# Tuning a nanobody against a PaaI family thioesterase

A loop lysine is the most distinctive residue at this site on the PaaI family thioesterase from Massilicoli timonensis, with a phenylalanine and a tyrosine on neighbouring loops. All the structures and binding effects described here are inferred by computation, and none has been measured.

Target sequence: MNTEQIMERINSSPYLKENHLQVEMMQEKEAIASIIIDDNILNPHGYAHGGAIYSVADLAAGAACCYGGRSVVTLNGSINYIKAGSGFKLLAHAEVISKGGHTAVIGVRITNEKEILIAQATFTMYFVDQDRYDVKR

Starting nanobody: QVQLVESGGGLVQAGGSLRLSCAASRSLSEFDDIGWYRQAPGKQRELVADISLDGKLKYADSVKGRFTIARDNAKNTAYLQMNSLKPEDTAVYYCNAERKGGPGKQLWGQGTQVTVSS

Backbone model:
């Protein structure tokens, strides 16, 4: 599968469609994902919920590992919330910090459309064999 | 309930100018940020320009040097001066305001069409 086919498959998933999440760009060592800040993801103060911010960060981290068709799962994610999730849209930019045979460490920065830094995260991703992970029957 | 109403859109030749206005039904000083966004057919809505209550400005790279945002809190109006218009500036332009504190929800106008002919 080429990069566009991989991105299309990811972006078709029900969770992403329901929550207006999508992978915007995917390259060998980086990816960008987005989420629209609409009413259904607001916290009580009227800003993007911390769970929604984490979701777009996790999506970007996973996408940064999926270049070339490999499958990953999240082992760990740590996030620091820097400023309230204001704006219309959040963008998560993931970069591969370190990559081994079975794991990768990913740094993620989350901004809004006005380029305000909202959060910063680090993820550990685990590569899984597609055959063992897929349930064929 | 606060309303935002855009005006000043229309058809203009490439290289021309338009001035968009956004009138608020209540004081603009109730809002931290006032901005303009645009959406072309088949594309996502994007930031054009933003001005905060303390005067901090933000522009999309594609409009820097051509567009100028201003807010007039005394008149409850925000403006977008658009110069040197290009066909790629064709879009529906939306005024947006973010409230100070509390249950925060962006307020949107209904939009005004800007069409730039070559």
């Amino acid at each position: 599968m080429n990069t566009e086919q991989i991105m299309e498959r990811i972006n078709s998933s029900p969770y992403l469609k329901e929550n207006h999440l999508q992978v915007e760009m995917m390259q060998e060592k980086e990816a960008i994902a987005s989420i629209i800040i609409d009413d259904n993801i607001l916290n009580p103060h009227g800003y993007a919920h911390g769970g929604a911010i984490y979701s777009v960060a996790d999506l970007a981290a996973g996408a940064a590992c999926c270049y070339g068709g490999r499958s990953v799962v999240t082992l760990n994610g740590s996030i620091n919330y820097i400023k309230a999730g204001s704006g219309f849209k959040l963008l998560a930019h993931a970069e591969v910090i370190s990559k081994g045979g079975h794991t990768a460490v990913i740094g993620v920065r989350i901004t809004n459309e006005k380029e305000i830094l909202i959060a910063q995260a680090t993820f550990t991703m685990y590569f899984v064999d597609q055959d063992r992970y897929d349930v064929k029957r | 309930q606060v309303q935002l109403v855009e005006s000043g859109g229309g058809l203009v030749q490439a290289g021309g100018s338009l001035r968009l206005s956004c009138a608020a039904s209540r004081s603009l000083s109730e809002f931290d940020d006032i901005g303009w966004y645009r959406q072309a057919p088949g594309k996502q809505r994007e930031l054009v320009a933003d001005i905060s209550l303390d005067g901090k400005l933000k522009y999309a790279d594609s409009v820097k040097g051509r567009f100028t945002i201003a807010r007039d809190n005394a008149k409850n109006t925000a403006y977008l001066q658009m110069n040197s218009l290009k066909p790629e500036d064709t879009a529906v332009y939306y005024c947006n305001a973010e409230r100070k504190g509390g249950p925060g929800k962006q307020l949107w106008g209904q939009g005004t069409q800007v069409t730039v002919s070559s």

Numbering runs sequentially along each chain, without an antibody scheme. That lysine is target K114, which forms salt bridges with binder D33, D50 and E98. The nanobody's framework residues Y37, R45 and W108 rest against target F88. Each mutant is built on the current lead and compared with it, beginning with the starting nanobody.

## CDR3 and the loops around target Y47 and G87

G102Y, in CDR3, is predicted to bind worse. The glycine only grazes target H45 and G46, and with tyrosine there the nanobody has no reliable placement. The ring may not fit, or the loop may need glycine's flexibility.

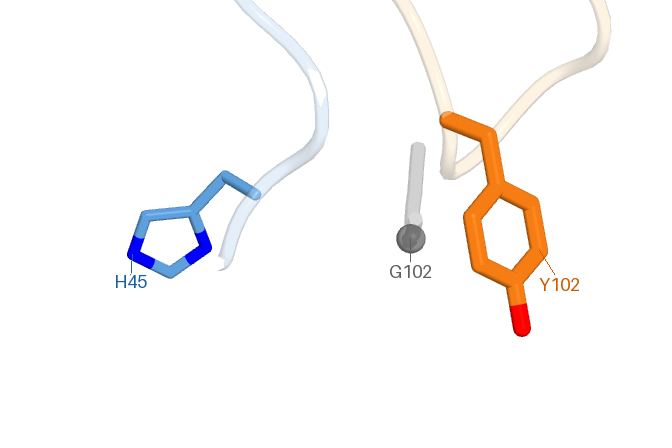
G102Y laid onto the earlier pose near target H45, with the old side chain gray, the new one orange and target residues blue. Dashes in these pictures mark polar contacts in a single prediction; a bond that most other predictions lack is treated as absent in the text.

G104Y is predicted to bind better and becomes the current lead. Where glycine merely brushes target L42, H45 and G46, tyrosine lies against target G46, Y47 and S86 and hydrogen bonds to the backbone of target G87. Its main chain also bonds to that of target H45, although binder E98 loses its own bond to target G87. The gain plausibly comes from a side chain long enough to span two target loops.

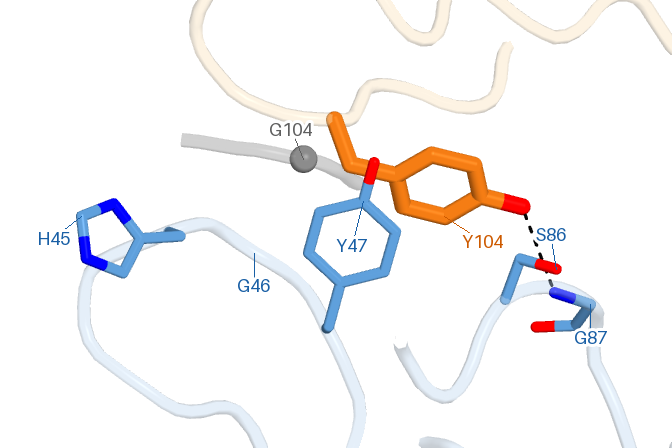
G104Y with target H45, G46, Y47, S86 and G87.

K100R+Q106N is expected to enhance affinity, and both CDR3 swaps carry forward. Arginine turns the lysine's glancing contacts into packing against target S86 and I116, despite bringing positive charge close to target K114. Asparagine keeps the glutamine's hydrogen bond to the target G87 backbone but gives up packing there. Binder E98 regains its bond to that backbone, binder D33 and K58 settle against target K114, and binder Y104 loses its main-chain link to target H45. Either swap could be responsible.

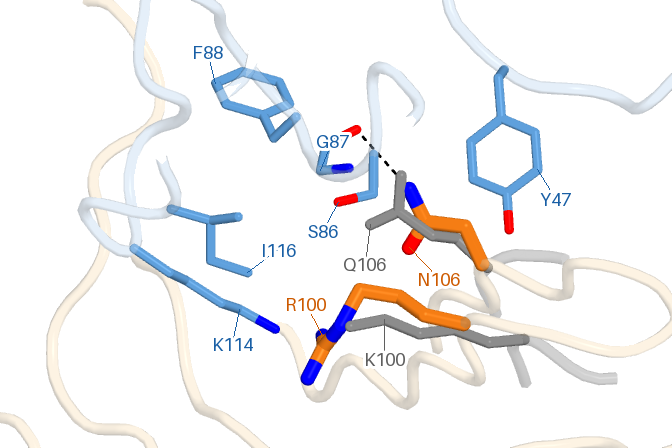
K100R+Q106N with target Y47, S86, G87, F88, K114 and I116.

E98D+Y104S gives a large predicted loss. In the current lead, binder E98 links target K114 to the target G87 backbone, while binder Y104 spans the adjacent loops. Both replacements are shorter and may fail to reach, but the modelled complex is too uncertain to show what remains.

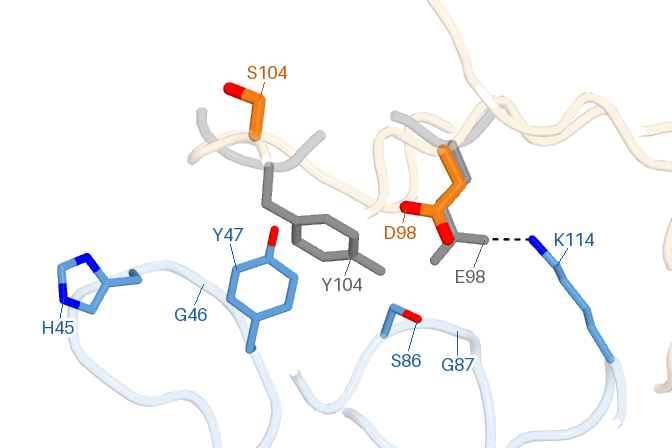
E98D+Y104S with target H45, G46, Y47, S86, G87 and K114.

G101L+Y104H is predicted to be very damaging. Leucine replaces a glycine with no lasting contact and only skims target Y47. Histidine still leans on target Y47, but it hydrogen bonds to the backbone of target G46 and leaves target S86 and G87. Binder D50 also loses its salt bridge to target K114, so the disturbance seems to extend beyond CDR3.

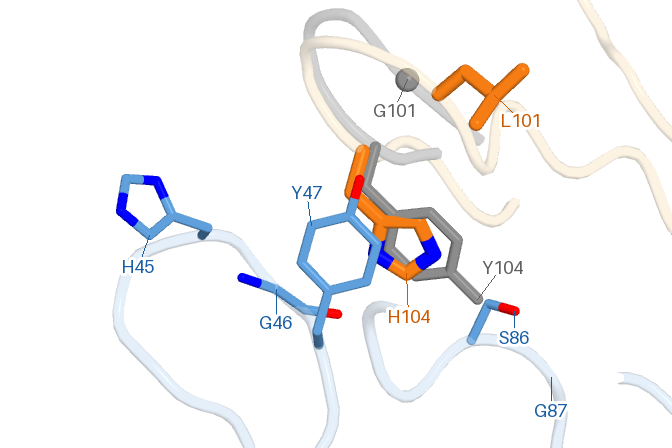
G101L+Y104H with target H45, G46, Y47, S86 and G87.

E98K+Y104I is expected to reduce affinity sharply. No dependable pose emerges, so the explanation rests on chemistry. Lysine puts positive charge where glutamate pairs with target K114, and the isoleucine side chain cannot reproduce tyrosine's hydrogen bond to target G87.

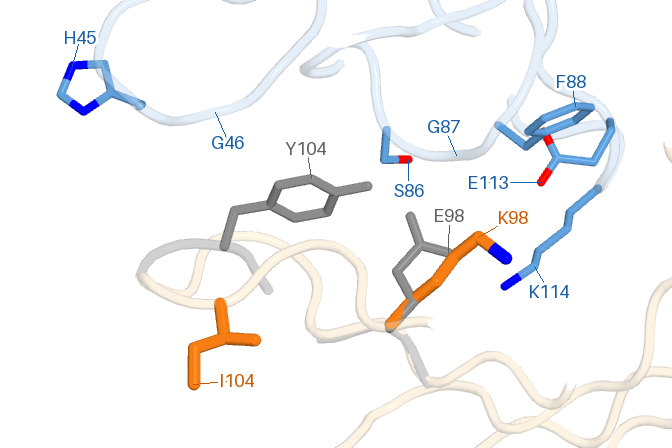
E98K+Y104I laid onto the earlier pose, with target H45, G46, S86, G87, F88, E113 and K114.

## The CDR residues around target K114

D33S+K58I is predicted to be tolerated, with no clear change, and is not kept. In CDR1, serine replaces the salt bridge to target K114 with a hydrogen bond. In CDR2, isoleucine stays against target K114 but gives up the lysine's bond to that residue's backbone and its salt bridge to target E115. Binder Y104 regains its link to target H45 while binder E98 loses its bond to target G87, so gains and losses may cancel.

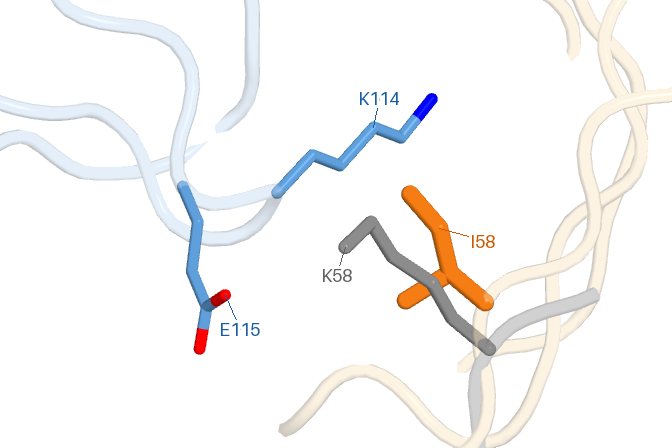
The K58I swap with target K114 and E115.

With R100N+Y104T, the nanobody is predicted to bind far worse. It shifts on the target, leaving asparagine in faint contact with target Y47 and threonine just reaching target D39 and L42. The packing supplied by arginine and tyrosine is gone, which suggests that one or both of these large side chains help hold CDR3 in place.

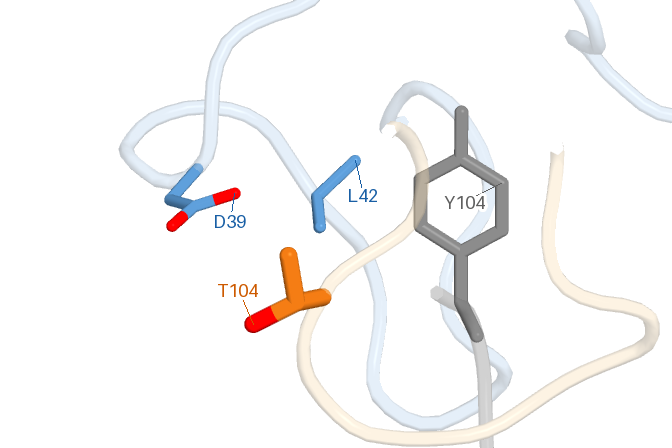
The Y104T swap near target D39 and L42, with the old binder laid onto the new pose.

D33M brings a large predicted loss, and the complex can no longer be modelled with confidence. Methionine cannot replace aspartate's salt bridge to target K114. Since serine is tolerated here alongside K58I, the position may need a small polar partner for the lysine more than a full charge.

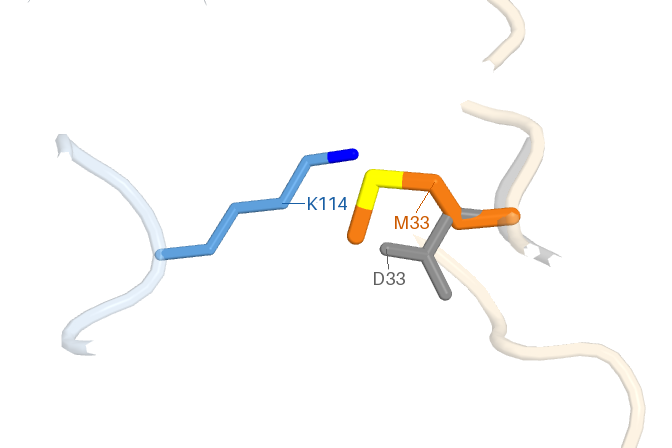
D33M laid onto the earlier pose beside target K114.

E98D on its own is predicted to be highly damaging and leaves no trustworthy pose. The charge is unchanged, but the side chain is one methylene shorter. Glutamate's length is probably what lets it engage target K114 and the target G87 backbone together. This swap could by itself account for the E98D+Y104S result.

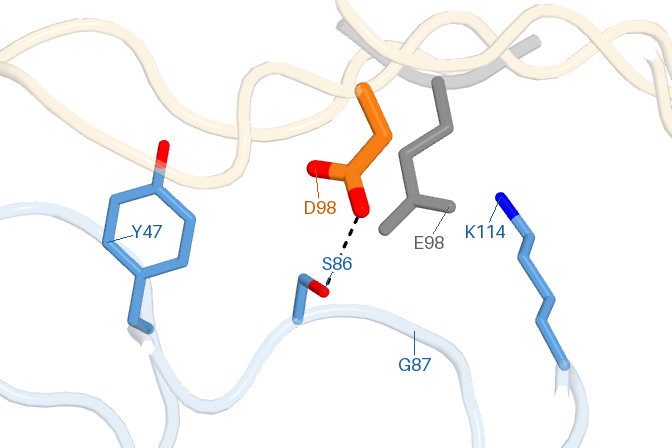
E98D with target Y47, S86, G87 and K114.

L53N, in CDR2, is predicted to be neutral, and the current lead stays. Neither leucine nor asparagine makes lasting contact with the target, so the change in polarity has little to act on.

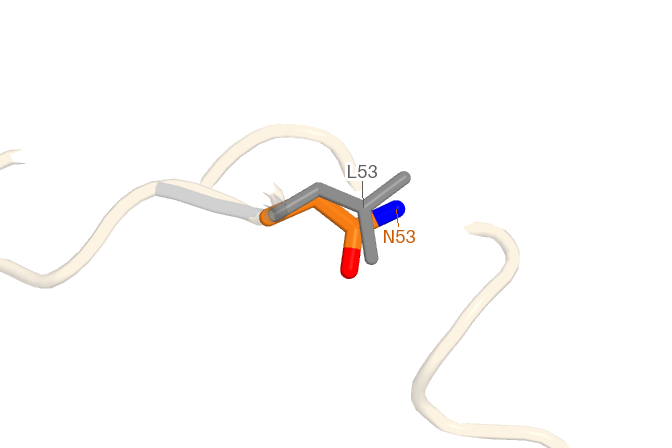
L53N, with no target residue close enough to be drawn.

K58R is expected to leave affinity about the same and is not adopted. Arginine keeps the packing and backbone hydrogen bond with target K114, but it brings its charge near that lysine and lacks the salt bridge to target E115. That bridge again looks dispensable.

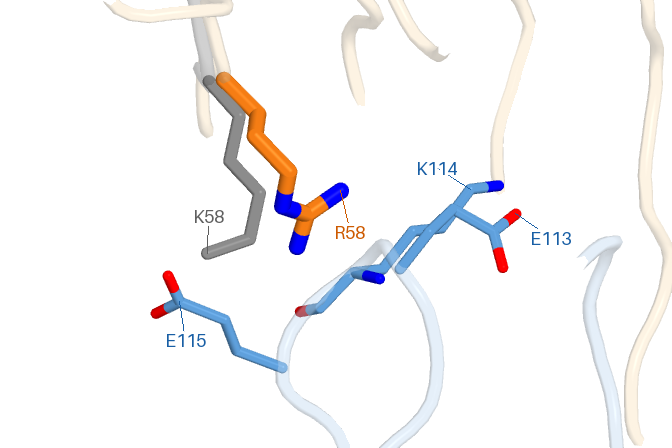
K58R with target E113, K114 and E115.

## CDR3 along target S86 and G87

For Y104F+N106Y, the prediction is much worse binding. Both original side chains hydrogen bond to the backbone of target G87. Phenylalanine keeps the ring but drops the hydroxyl, while tyrosine at 106 puts a bulky ring in place of a compact amide. Without a credible pose, a lost bond cannot be told apart from crowding.

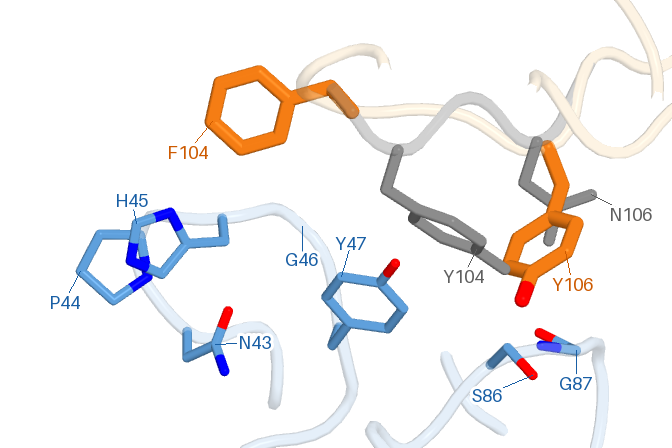
Y104F+N106Y laid onto the earlier pose, with target N43, P44, H45, G46, Y47, S86 and G87.

K58D+R100Y is expected to reduce affinity. Aspartate loses the lysine's contacts with target K114 and E115, and may be repelled by the latter. Tyrosine keeps the arginine's packing against target S86 but not target I116. Both positions give up contact, and either could explain the result.

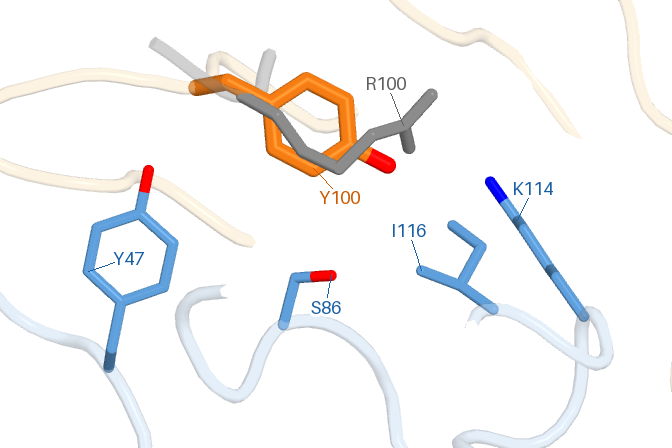
The R100Y swap with target Y47, S86, K114 and I116.

## The target loop from E113 to I116

K58H+E98H is predicted to be severely damaging, with no well-defined complex. Both original residues engage target K114, and a mostly neutral histidine cannot stand in for glutamate's negative charge. The result fits the sensitivity of position 98, although K58H may contribute.

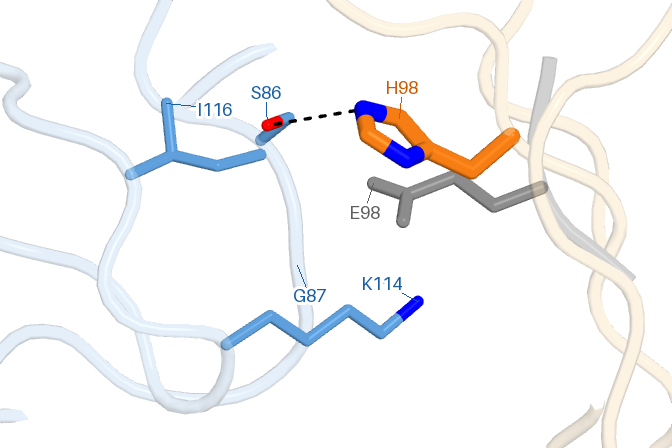
The E98H swap with target S86, G87, K114 and I116.

I34M+K58I is predicted to be advantageous and becomes the current lead. Position 34, in CDR1, has no persistent target contact before or after. Isoleucine at 58 rests against target K114, presumably along its hydrocarbon stem, without the polar bonds of the lysine it replaces. Binder Y37 picks up packing with target F88, while binder D33 loses packing with target K114. The contacts do not clearly explain the gain, and since K58I also appears in a neutral pair, neither swap can take sole credit.

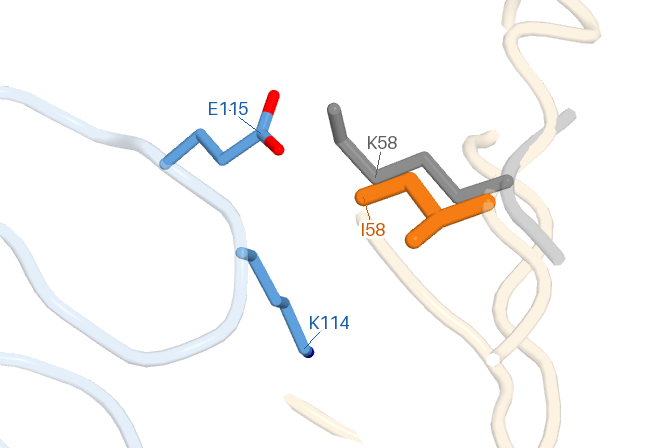
The K58I swap with target K114 and E115.

N96E, at the base of CDR3, gives a large predicted loss. This is despite a new salt bridge to target K114, which the asparagine hardly reaches. Binder E98 meanwhile loses its hydrogen bond to target G87. With binder D33, D50 and E98 already around the lysine, another carboxylate may repel its neighbours and cost more to strip of water than it returns.

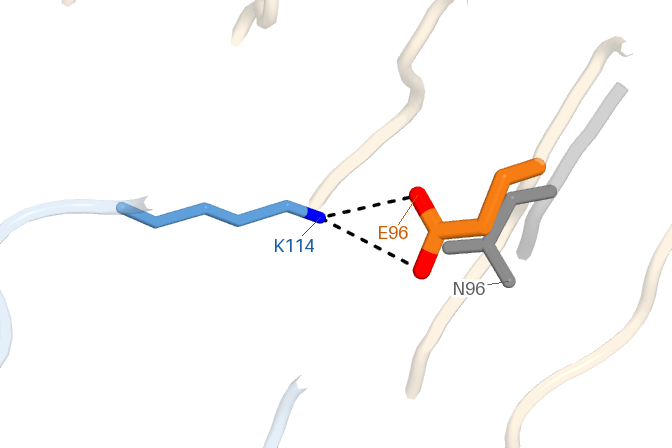
N96E with target K114.

D50W+Y104H is expected to reduce affinity greatly. In CDR2, tryptophan still touches target K114 but cannot form aspartate's salt bridge. Histidine lies against target G46 and Y47 and bonds to the backbone of the former, again missing target S86 and G87. Both swaps remove a polar link, and their shares cannot be separated.

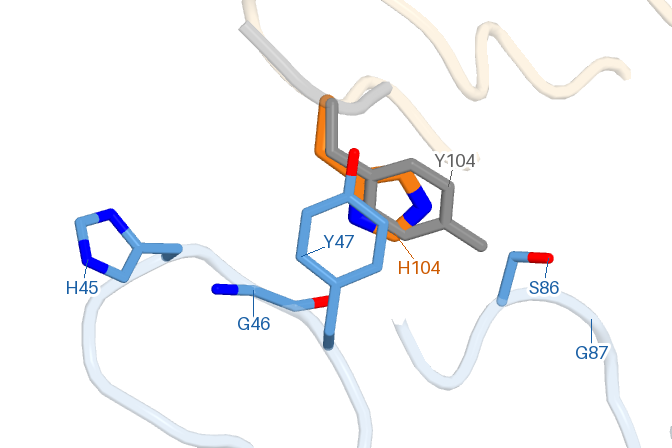
The Y104H swap with target H45, G46, Y47, S86 and G87.

## The whole interface

The best design carries I34M+K58I+K100R+G104Y+Q106N. It is predicted to bind far better than the starting nanobody, and its interface is modelled with confidence.

Final sequence: QVQLVESGGGLVQAGGSLRLSCAASRSLSEFDDMGWYRQAPGKQRELVADISLDGKLIYADSVKGRFTIARDNAKNTAYLQMNSLKPEDTAVYYCNAERRGGPYKNLWGQGTQVTVSS

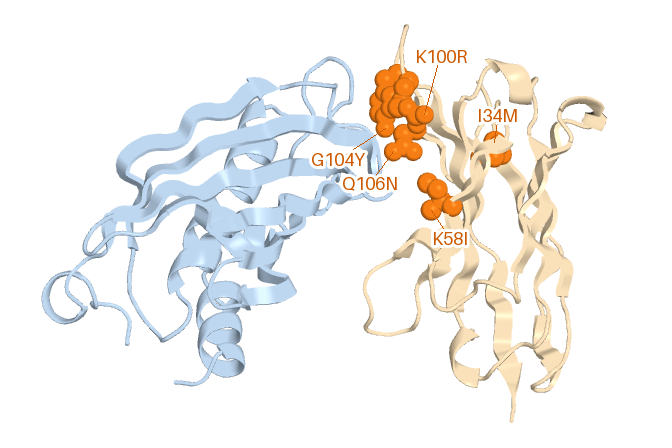
The final complex, with the target pale blue, the binder pale orange and side chains that differ from the start as orange spheres.

The predictions favor a well-fitted acidic cradle for target K114, made of binder D33, D50 and E98. Position 98 appears to need glutamate's full reach, and position 33 something small and polar. In CDR3 they favor tyrosine at 104, stretching from target G46 and Y47 to target S86 and G87. Alongside it, binder R100 covers target S86 and I116, and binder N106 bonds to the target G87 backbone.

Binder Y37, R45 and W108 cover target F88, though no mutant tests them. Position 58 is more forgiving, with lysine, arginine and isoleucine all able to lie against target K114, and isoleucine is favored when paired with binder M34.

The predictions argue against tyrosine at 102, methionine at 33, a shorter acid at 98 and an extra acid at 96. Every paired swap that removes binder Y104 also fares badly. Overall, they favor side chains that bridge neighbouring target loops while leaving the charges around target K114 undisturbed.